Biochemist: The target is a bacterial SRPBCC family protein: MEFKTDIQINASKEKVWSVISDIENAKDNIEAIQSIEVLEQPTDGMVGLKWKETRTMFGKQATEIMWITEATENEYYQTRAESHGAIYISKLWIEENEKGSTLNMSFNGTPVTFGAKFMSAVMGWMFKNATVKALKKDLEDIKAVAET

The starting minibinder is: MNVEELKKFAEEIRKVLLKFVEEYLKNPTPELREEIVATAAVLLKGEKGLKEGLPNEDNEEEKYKEMMDILDEIEGMSDEEFKEFAKKLKKYLQ

Predicted starting complex, target first:
């Protein structure tokens, strides 16, 4: 199951990167994030940064452990989480253009267990619009910060 | 997916869920509990959705919250509470 969205930001890729890469302080930028607790800090770069993230979505709190699996400064990073029998891969990547930058996000869930397979199918079918709207809201929050 | 496809899918899931519950009551494992939690939450809410109507733009957020409330409730059970839940679920599925 995959969801994708994007937003045009009137800022350089370096400015957008400075906002999205500051994961420890993401709760200050993204309304849906309630708390971030860093669990593992890499010695170099972002790969291996691991944190516990608590979010609110439609009045419900959820906590997930996630970590950076790939990153290229000013270009992209990829995040992995494992929860309720599924593997989640999200990617943020920046494409510079004449008006600033396009910030792209993809979110992919791969169910491993039968229950997760059923959950994924039903969630994708019943709540696709709500899920995409929530992802887009995160990008809008990032846009607002990056354009200040 | 339309209502007819959802109904057929739910019938197949009921059979699978019943097997998970029967196995759990005979030999409880964290893996079987996890399978039951996810499957039961969606099935119970999905069957209610068939009676009350599917999510739309006006109620999608409310119905999402309702599904997550059920999931949280089941996940938060003690082992003893979950065993009793599994017994009740077995009766419901039969």
């Amino acid at each position: 199951m995959e969801f994708k969205t994007d937003i045009q930001i009137n800022a350089s890729k370096e400015k957008v990167w400075s906002v999205i890469s500051d994961i420890e302080n993401a709760k200050d930028n993204i309304e849906a994030i309630q708390s971030i607790e860093v669990l593992e800090q890499p010695t170099d770069g972002m790969v291996g940064l691991k944190w516990k993230e608590t979010r609110t979505m439609f009045g419900k709190q959820a906590t997930e452990i996630m970590w950076i699996t790939e990153a290229t400064e000013n270009e992209y990073y990829q995040t992995r989480a494992e929860s309720h029998g599924a593997i989640y891969i999200s990617k943020l990547w920046i494409e510079e253009n004449e008006k600033g930058s396009t910030l792209n996000m993809s979110f992919n869930g791969t169910p491993v267990t039968f229950g997760a397979k059923f959950m994924s199918a039903v969630m994708g079918w019943m709540f696709k619009n709500a899920t995409v709207k929530a992802l887009k809201k995160d990008l809008e929050d990032i846009k607002a910060v990056a354009e200040t | 997916m339309n209502v007819e496809e959802l109904k057929k899918f739910a019938e197949e899931i009921r059979k699978v869920l019943l097997k998970f519950v029967e196995e759990y009551l005979k030999n409880p494992t964290p893996e079987l509990r996890e399978e039951i939690v996810a499957t039961a939450a969606v099935l119970l809410k999905g069957e209610k959705g068939l009676k009350e109507g599917l999510p739309n733009e006006d109620n999608e957020e409310e119905k999402y919250k309702e599904m997550m409330d059920i999931l949280d409730e089941i996940e938060g059970m003690s082992d003893e509470e979950f065993k009793e839940f599994a017994k009740k679920l077995k009766k419901y599925l039969q």

Every structure and every effect on binding here is a computational judgment, not a measurement.

The first trial swaps two binder residues, I13V/E35N. What do the originals touch?

Structural biologist: I13 rests on target F114 and F118. E35 lies against target T113 and F114 and hydrogen-bonds to the backbone of F114 and G115. The pair is predicted to be harmful, leaving no reliable pose. Both replacements are shorter and may fall out of reach.

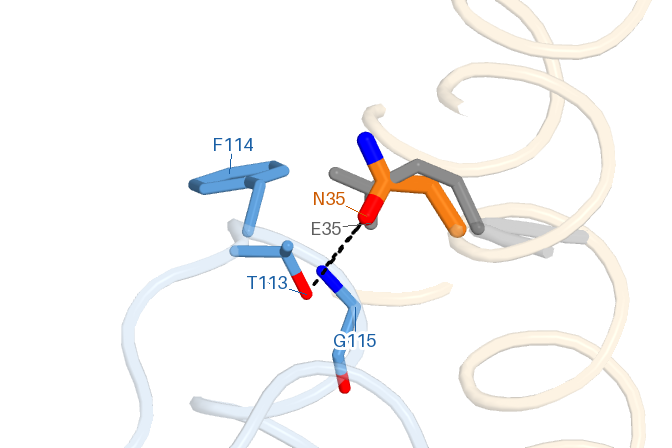
E35N beside target T113, F114 and G115, with the old side chain gray, the new one orange and target residues blue. Here and below, any dashes link polar atoms that lie close in one sampled model; a bond that most other predictions lack is treated as absent in the text.

Biochemist: How does F20T/E61Y fare?

Structural biologist: F20, in binder helix 1, touches target F114, while E61, in helix 3, touches target F58. This variant is inferior by the score, and its placement is uncertain. Losing an aromatic contact could explain that, but so could adding a bulky tyrosine.

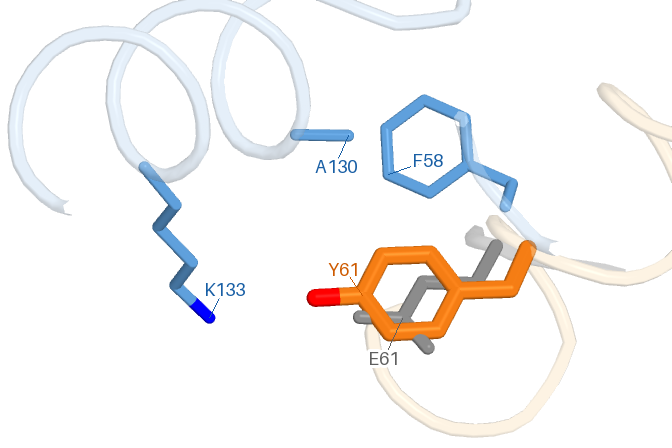
E61Y with target F58, A130 and K133.

Biochemist: And F9P/D69E?

Structural biologist: F9 sits against target F118, and D69 forms a salt bridge from helix 3 to target K60. Together the swaps are predicted to be harmful, with no dependable pose. Proline probably disrupts helix 1, though the longer acid may also contribute.

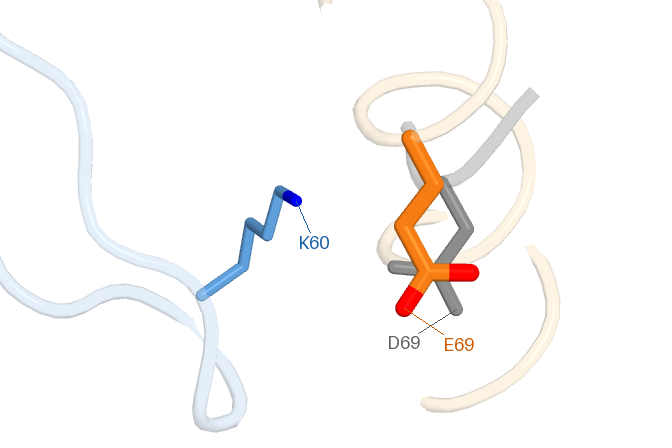
D69E with target K60.

Biochemist: What about E35I alone?

Structural biologist: E35 links helix 2 to the target backbone at F114 and G115. The swap is inferior by the score, and the new contacts are uncertain. An isoleucine side chain cannot accept hydrogen bonds, which suggests that this spot, where a target helix begins, needs a polar partner.

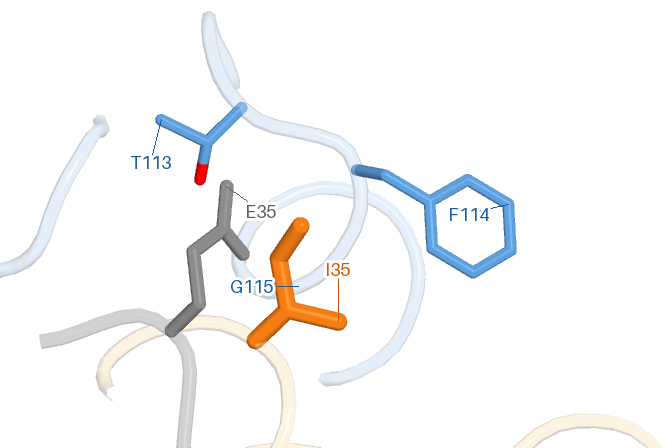
E35I with target T113, F114 and G115.

Biochemist: What does D69L do?

Structural biologist: It replaces an acid paired with target K60, and is predicted to be harmful. No trustworthy pose emerges. Leucine is branched like aspartate but uncharged, so the missing salt bridge is a likely cause.

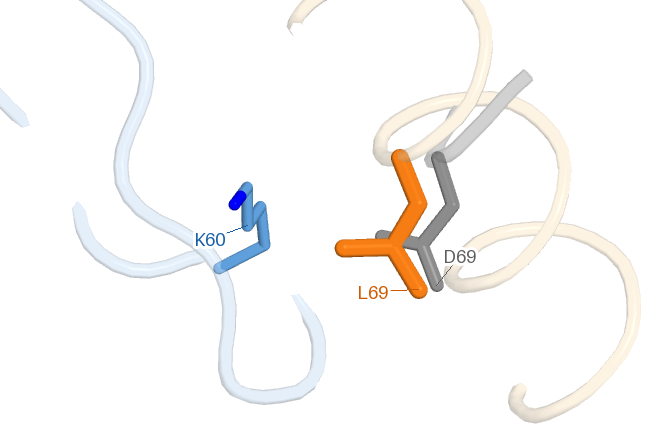
D69L with target K60.

Biochemist: And the combination E34K/D69S?

Structural biologist: E34, in helix 2, hydrogen-bonds to the backbone of target G85, while D69 pairs with target K60. The result is inferior by the score and cannot be placed reliably. Two acidic partners disappear at once, and either loss might be responsible.

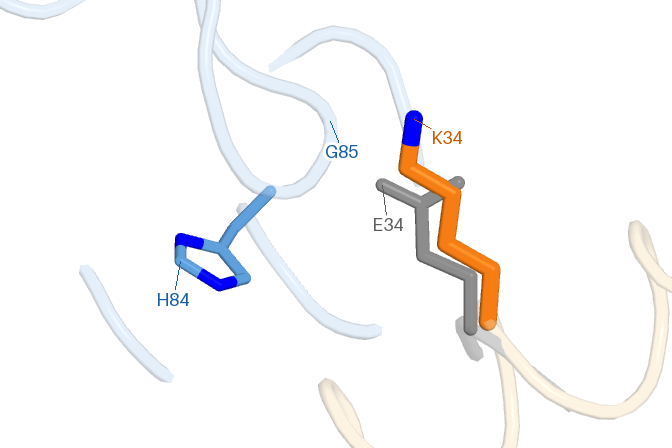
E34K with target H84 and G85, the variant overlaid on the earlier design's pose.

Biochemist: What happens with E60S?

Structural biologist: Binder E60, in helix 3, contacts target F127, N129 and A130, hydrogen-bonding to the backbone of the latter two. The swap is predicted to be harmful and leaves the pose unresolved. Serine can hydrogen-bond too, but is probably too short here.

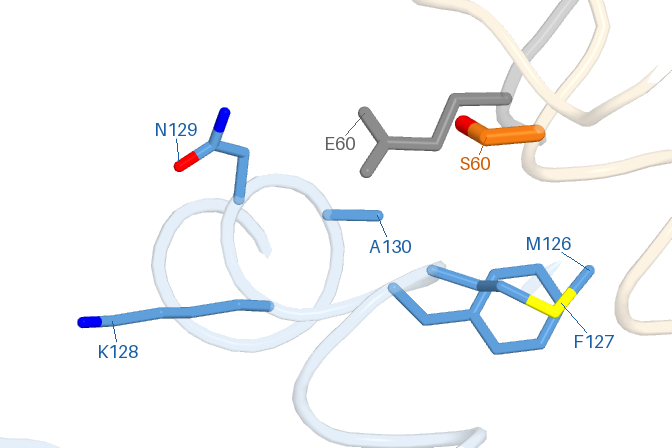
E60S with target M126, F127, K128, N129 and A130.

Biochemist: How about D69P?

Structural biologist: Again the original residue bridges to target K60. Proline is inferior by the score, without a convincing pose. It removes the charge and may also distort helix 3. The starting sequence remains the working design.

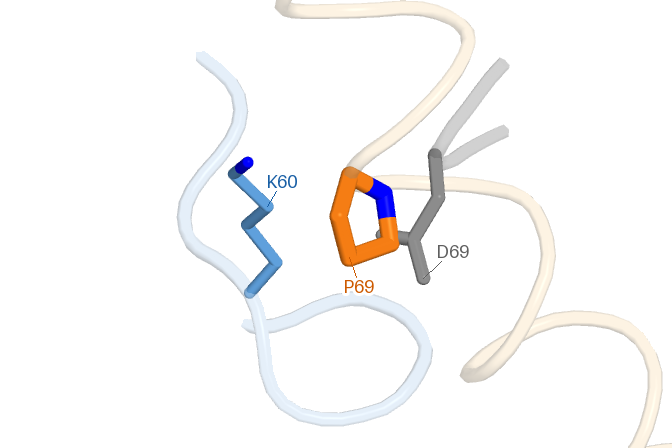
D69P with target K60.

Biochemist: What comes of K45F?

Structural biologist: K45, in helix 2, has no consistent contact with the target. The swap is predicted to be very helpful and enters the working design. F45 lies against target F127, and its ring plausibly suits that nonpolar surface better than a charged lysine.

Elsewhere, binder F9 gains target A121, M67 gains target M119, and V16 shifts from target F114 to F118. I13 also leaves target F114, and M1 loses its backbone hydrogen bond to target W125.

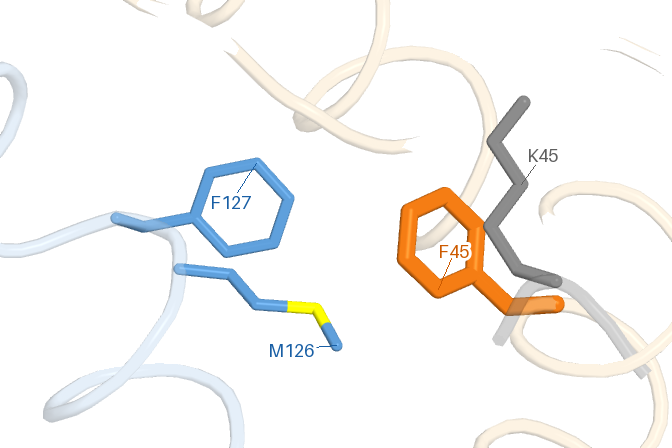
K45F with target M126 and F127.

Biochemist: On that background, what does G49I do?

Structural biologist: G49, also in helix 2, lacks a regular target partner. The swap is predicted to be harmless but brings no gain, so it is not kept. Isoleucine finds no lasting contact either, which may be why little changes.

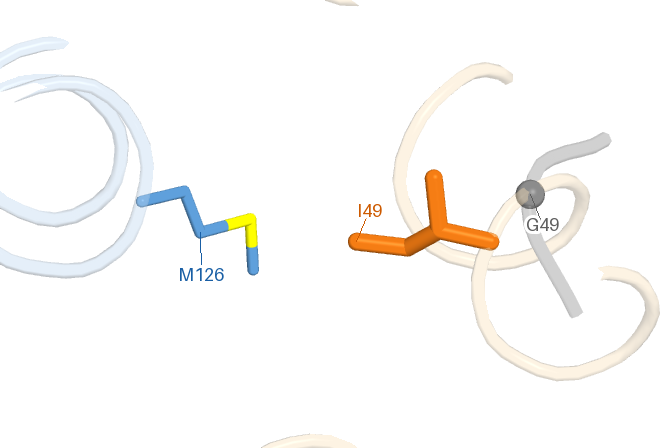
G49I with target M126.

Biochemist: And I13W?

Structural biologist: I13, in helix 1, now touches target F118. Tryptophan is far inferior by the score. It reaches both target F114 and F118, and some contacts appear elsewhere, but binder V16 loses target F118, while binder E60 loses target F127 and its hydrogen bond to N129. The large ring may push the interface out of alignment.

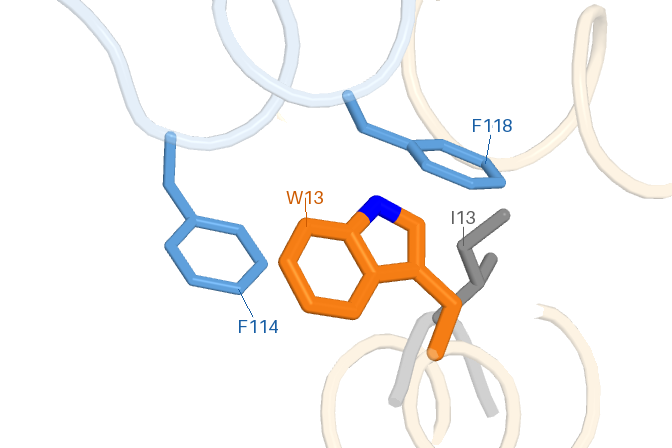
I13W with target F114 and F118.

Biochemist: How does G46V/G49V compare?

Structural biologist: Neither helix 2 glycine holds a steady target contact. The pair is superior by the score and joins the working design. V46 just grazes target V122, and V49 brushes target M126. Binder F45 adds target V122, while P55 loses target F127. Replacing flexible glycines may steady the helix or fill a little space, but neither valine can be credited alone.

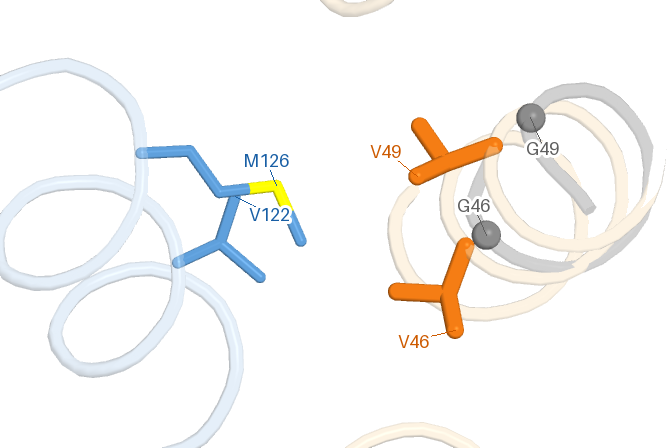
G46V/G49V with target V122 and M126.

Biochemist: What about F45D?

Structural biologist: F45 now nestles against target V122 and F127. Aspartate is predicted to be harmful. It only skims those residues and target M126, although binder P55 regains target F127. Like lysine, it puts a charge where a broad nonpolar side chain seems to fit better.

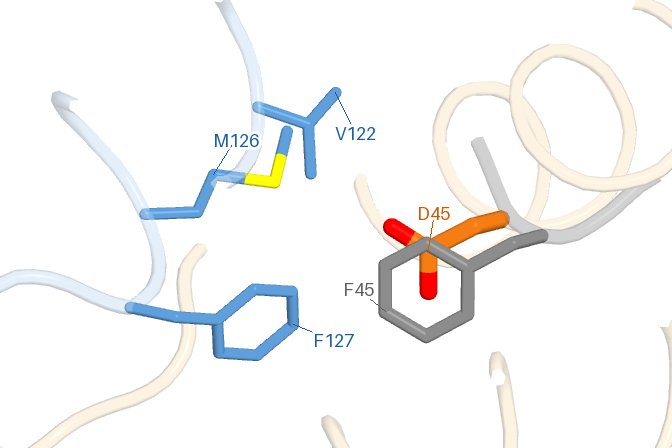
F45D with target V122, M126 and F127.

Biochemist: And V49I?

Structural biologist: V49 makes glancing contact with target M126. The two versions are about level by the score, so valine stays. Isoleucine touches that methionine just as lightly, suggesting that its extra carbon has little to do.

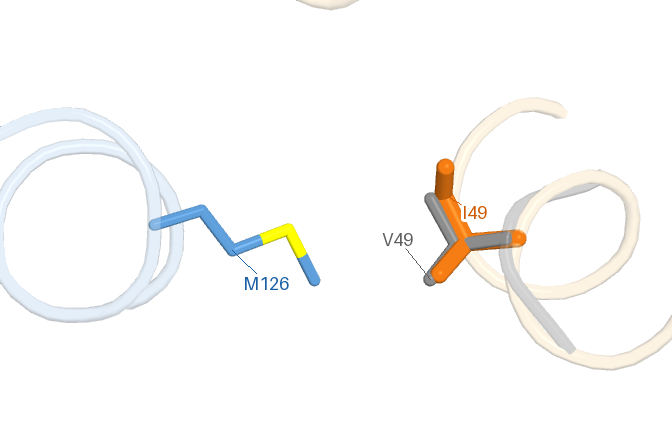
V49I with target M126.

Biochemist: What is the call on L6F/E35R?

Structural biologist: L6, in helix 1, now meets target M126. E35 still contacts target T113 and F114 and bonds to the backbone of F114 and G115. This pair is predicted to be very harmful. F6 adds target W125, but R35 has no stable partner, and binder F9 and V16 lose some packing. Arginine should suit exposed backbone NH groups poorly, although this trial cannot separate the swaps.

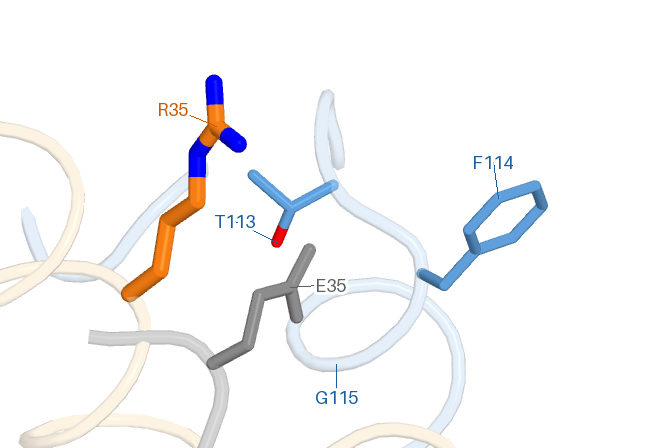
E35R with target T113, F114 and G115.

Biochemist: How about L6F/D72T?

Structural biologist: L6 touches target M126, and D72, in helix 3, makes another salt bridge to target K60. By the score, this variant is inferior. F6 keeps the methionine contact, but T72 holds nothing on the target, and binder M68 also loses target K60. The missing charge is a plausible cause, though L6F may share the blame.

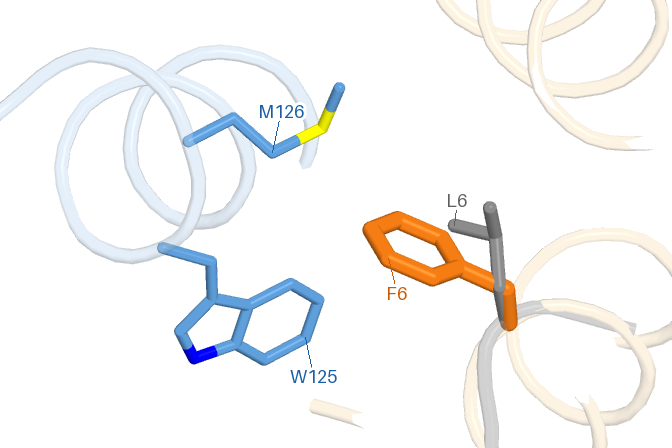
L6F with target W125 and M126.

Biochemist: What does Y64F change?

Structural biologist: Y64, in helix 3, sits among target M57, F58, M123 and F127. Removing its hydroxyl is predicted to be harmless, with no advantage, so tyrosine stays. F64 keeps all those partners except M57, suggesting that the ring does most of the work.

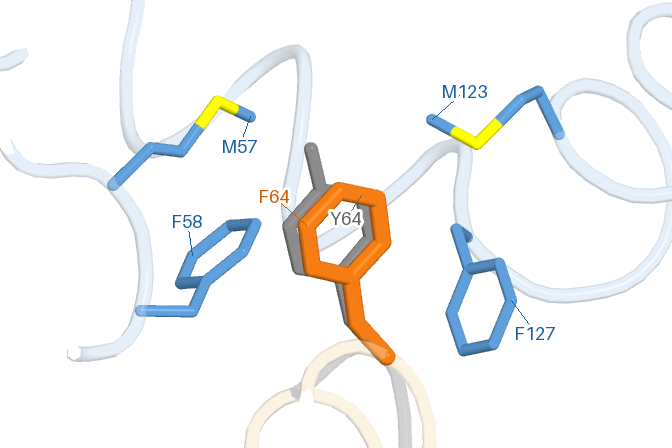
Y64F with target M57, F58, M123 and F127.

Biochemist: And M67L?

Structural biologist: M67 reaches from helix 3 to target M119, V122 and F127. The swap is roughly a tie by the score and is not carried forward. L67 retains only target M119, which binder M68 now also touches, perhaps offsetting the losses.

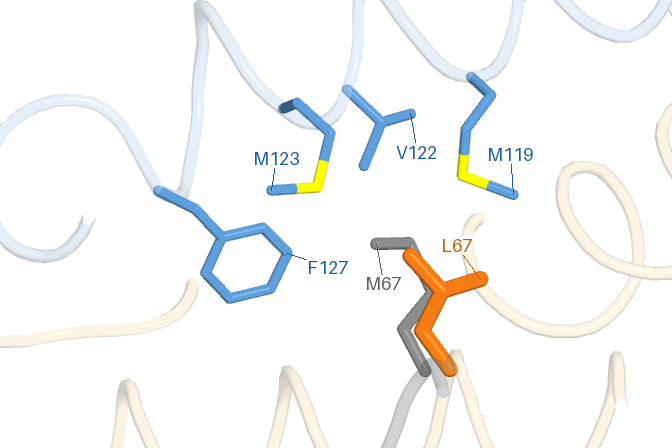
M67L with target M119, V122, M123 and F127.

Biochemist: Which design ranks highest overall?

Structural biologist: The one carrying K45F/G46V/G49V, which is far superior to the start by the score and has a confidently predicted interface. Its sequence is: MNVEELKKFAEEIRKVLLKFVEEYLKNPTPELREEIVATAAVLLFVEKVLKEGLPNEDNEEEKYKEMMDILDEIEGMSDEEFKEFAKKLKKYLQ

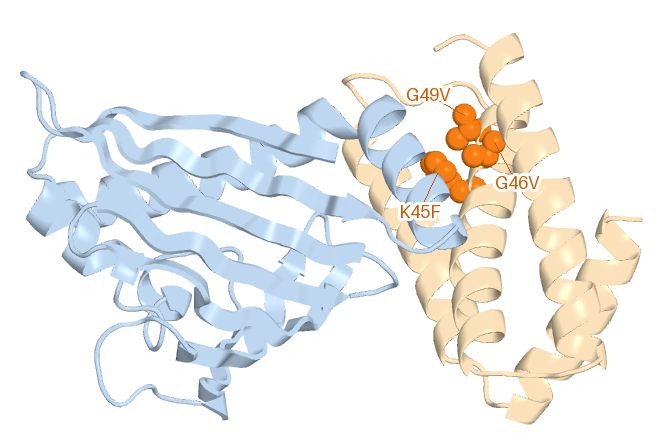
The whole final complex, with the target pale blue, the binder pale orange and the K45F/G46V/G49V side chains as orange spheres.

Biochemist: So what does this target want from a binder?

Structural biologist: The predictions favor nonpolar cover for the target's helical surface from F114 to F127. Phenylalanine at binder position 45 has the clearest support, alongside modelled packing from F9, I13, V16, F20 and V42. Binder position 64 accepts tyrosine or phenylalanine, and 67 methionine or leucine. Valines at 46 and 49 are favored together over glycines.

Around that patch, the predictions favor keeping the binder's acids: E35 and E60 for hydrogen bonds to the target backbone, and D69 for target K60. Binder E34 and D72 may matter too, though their evidence comes only from paired swaps. The things to avoid are losing those acids, a charge at 45, tryptophan at 13 and, probably, proline within the helices.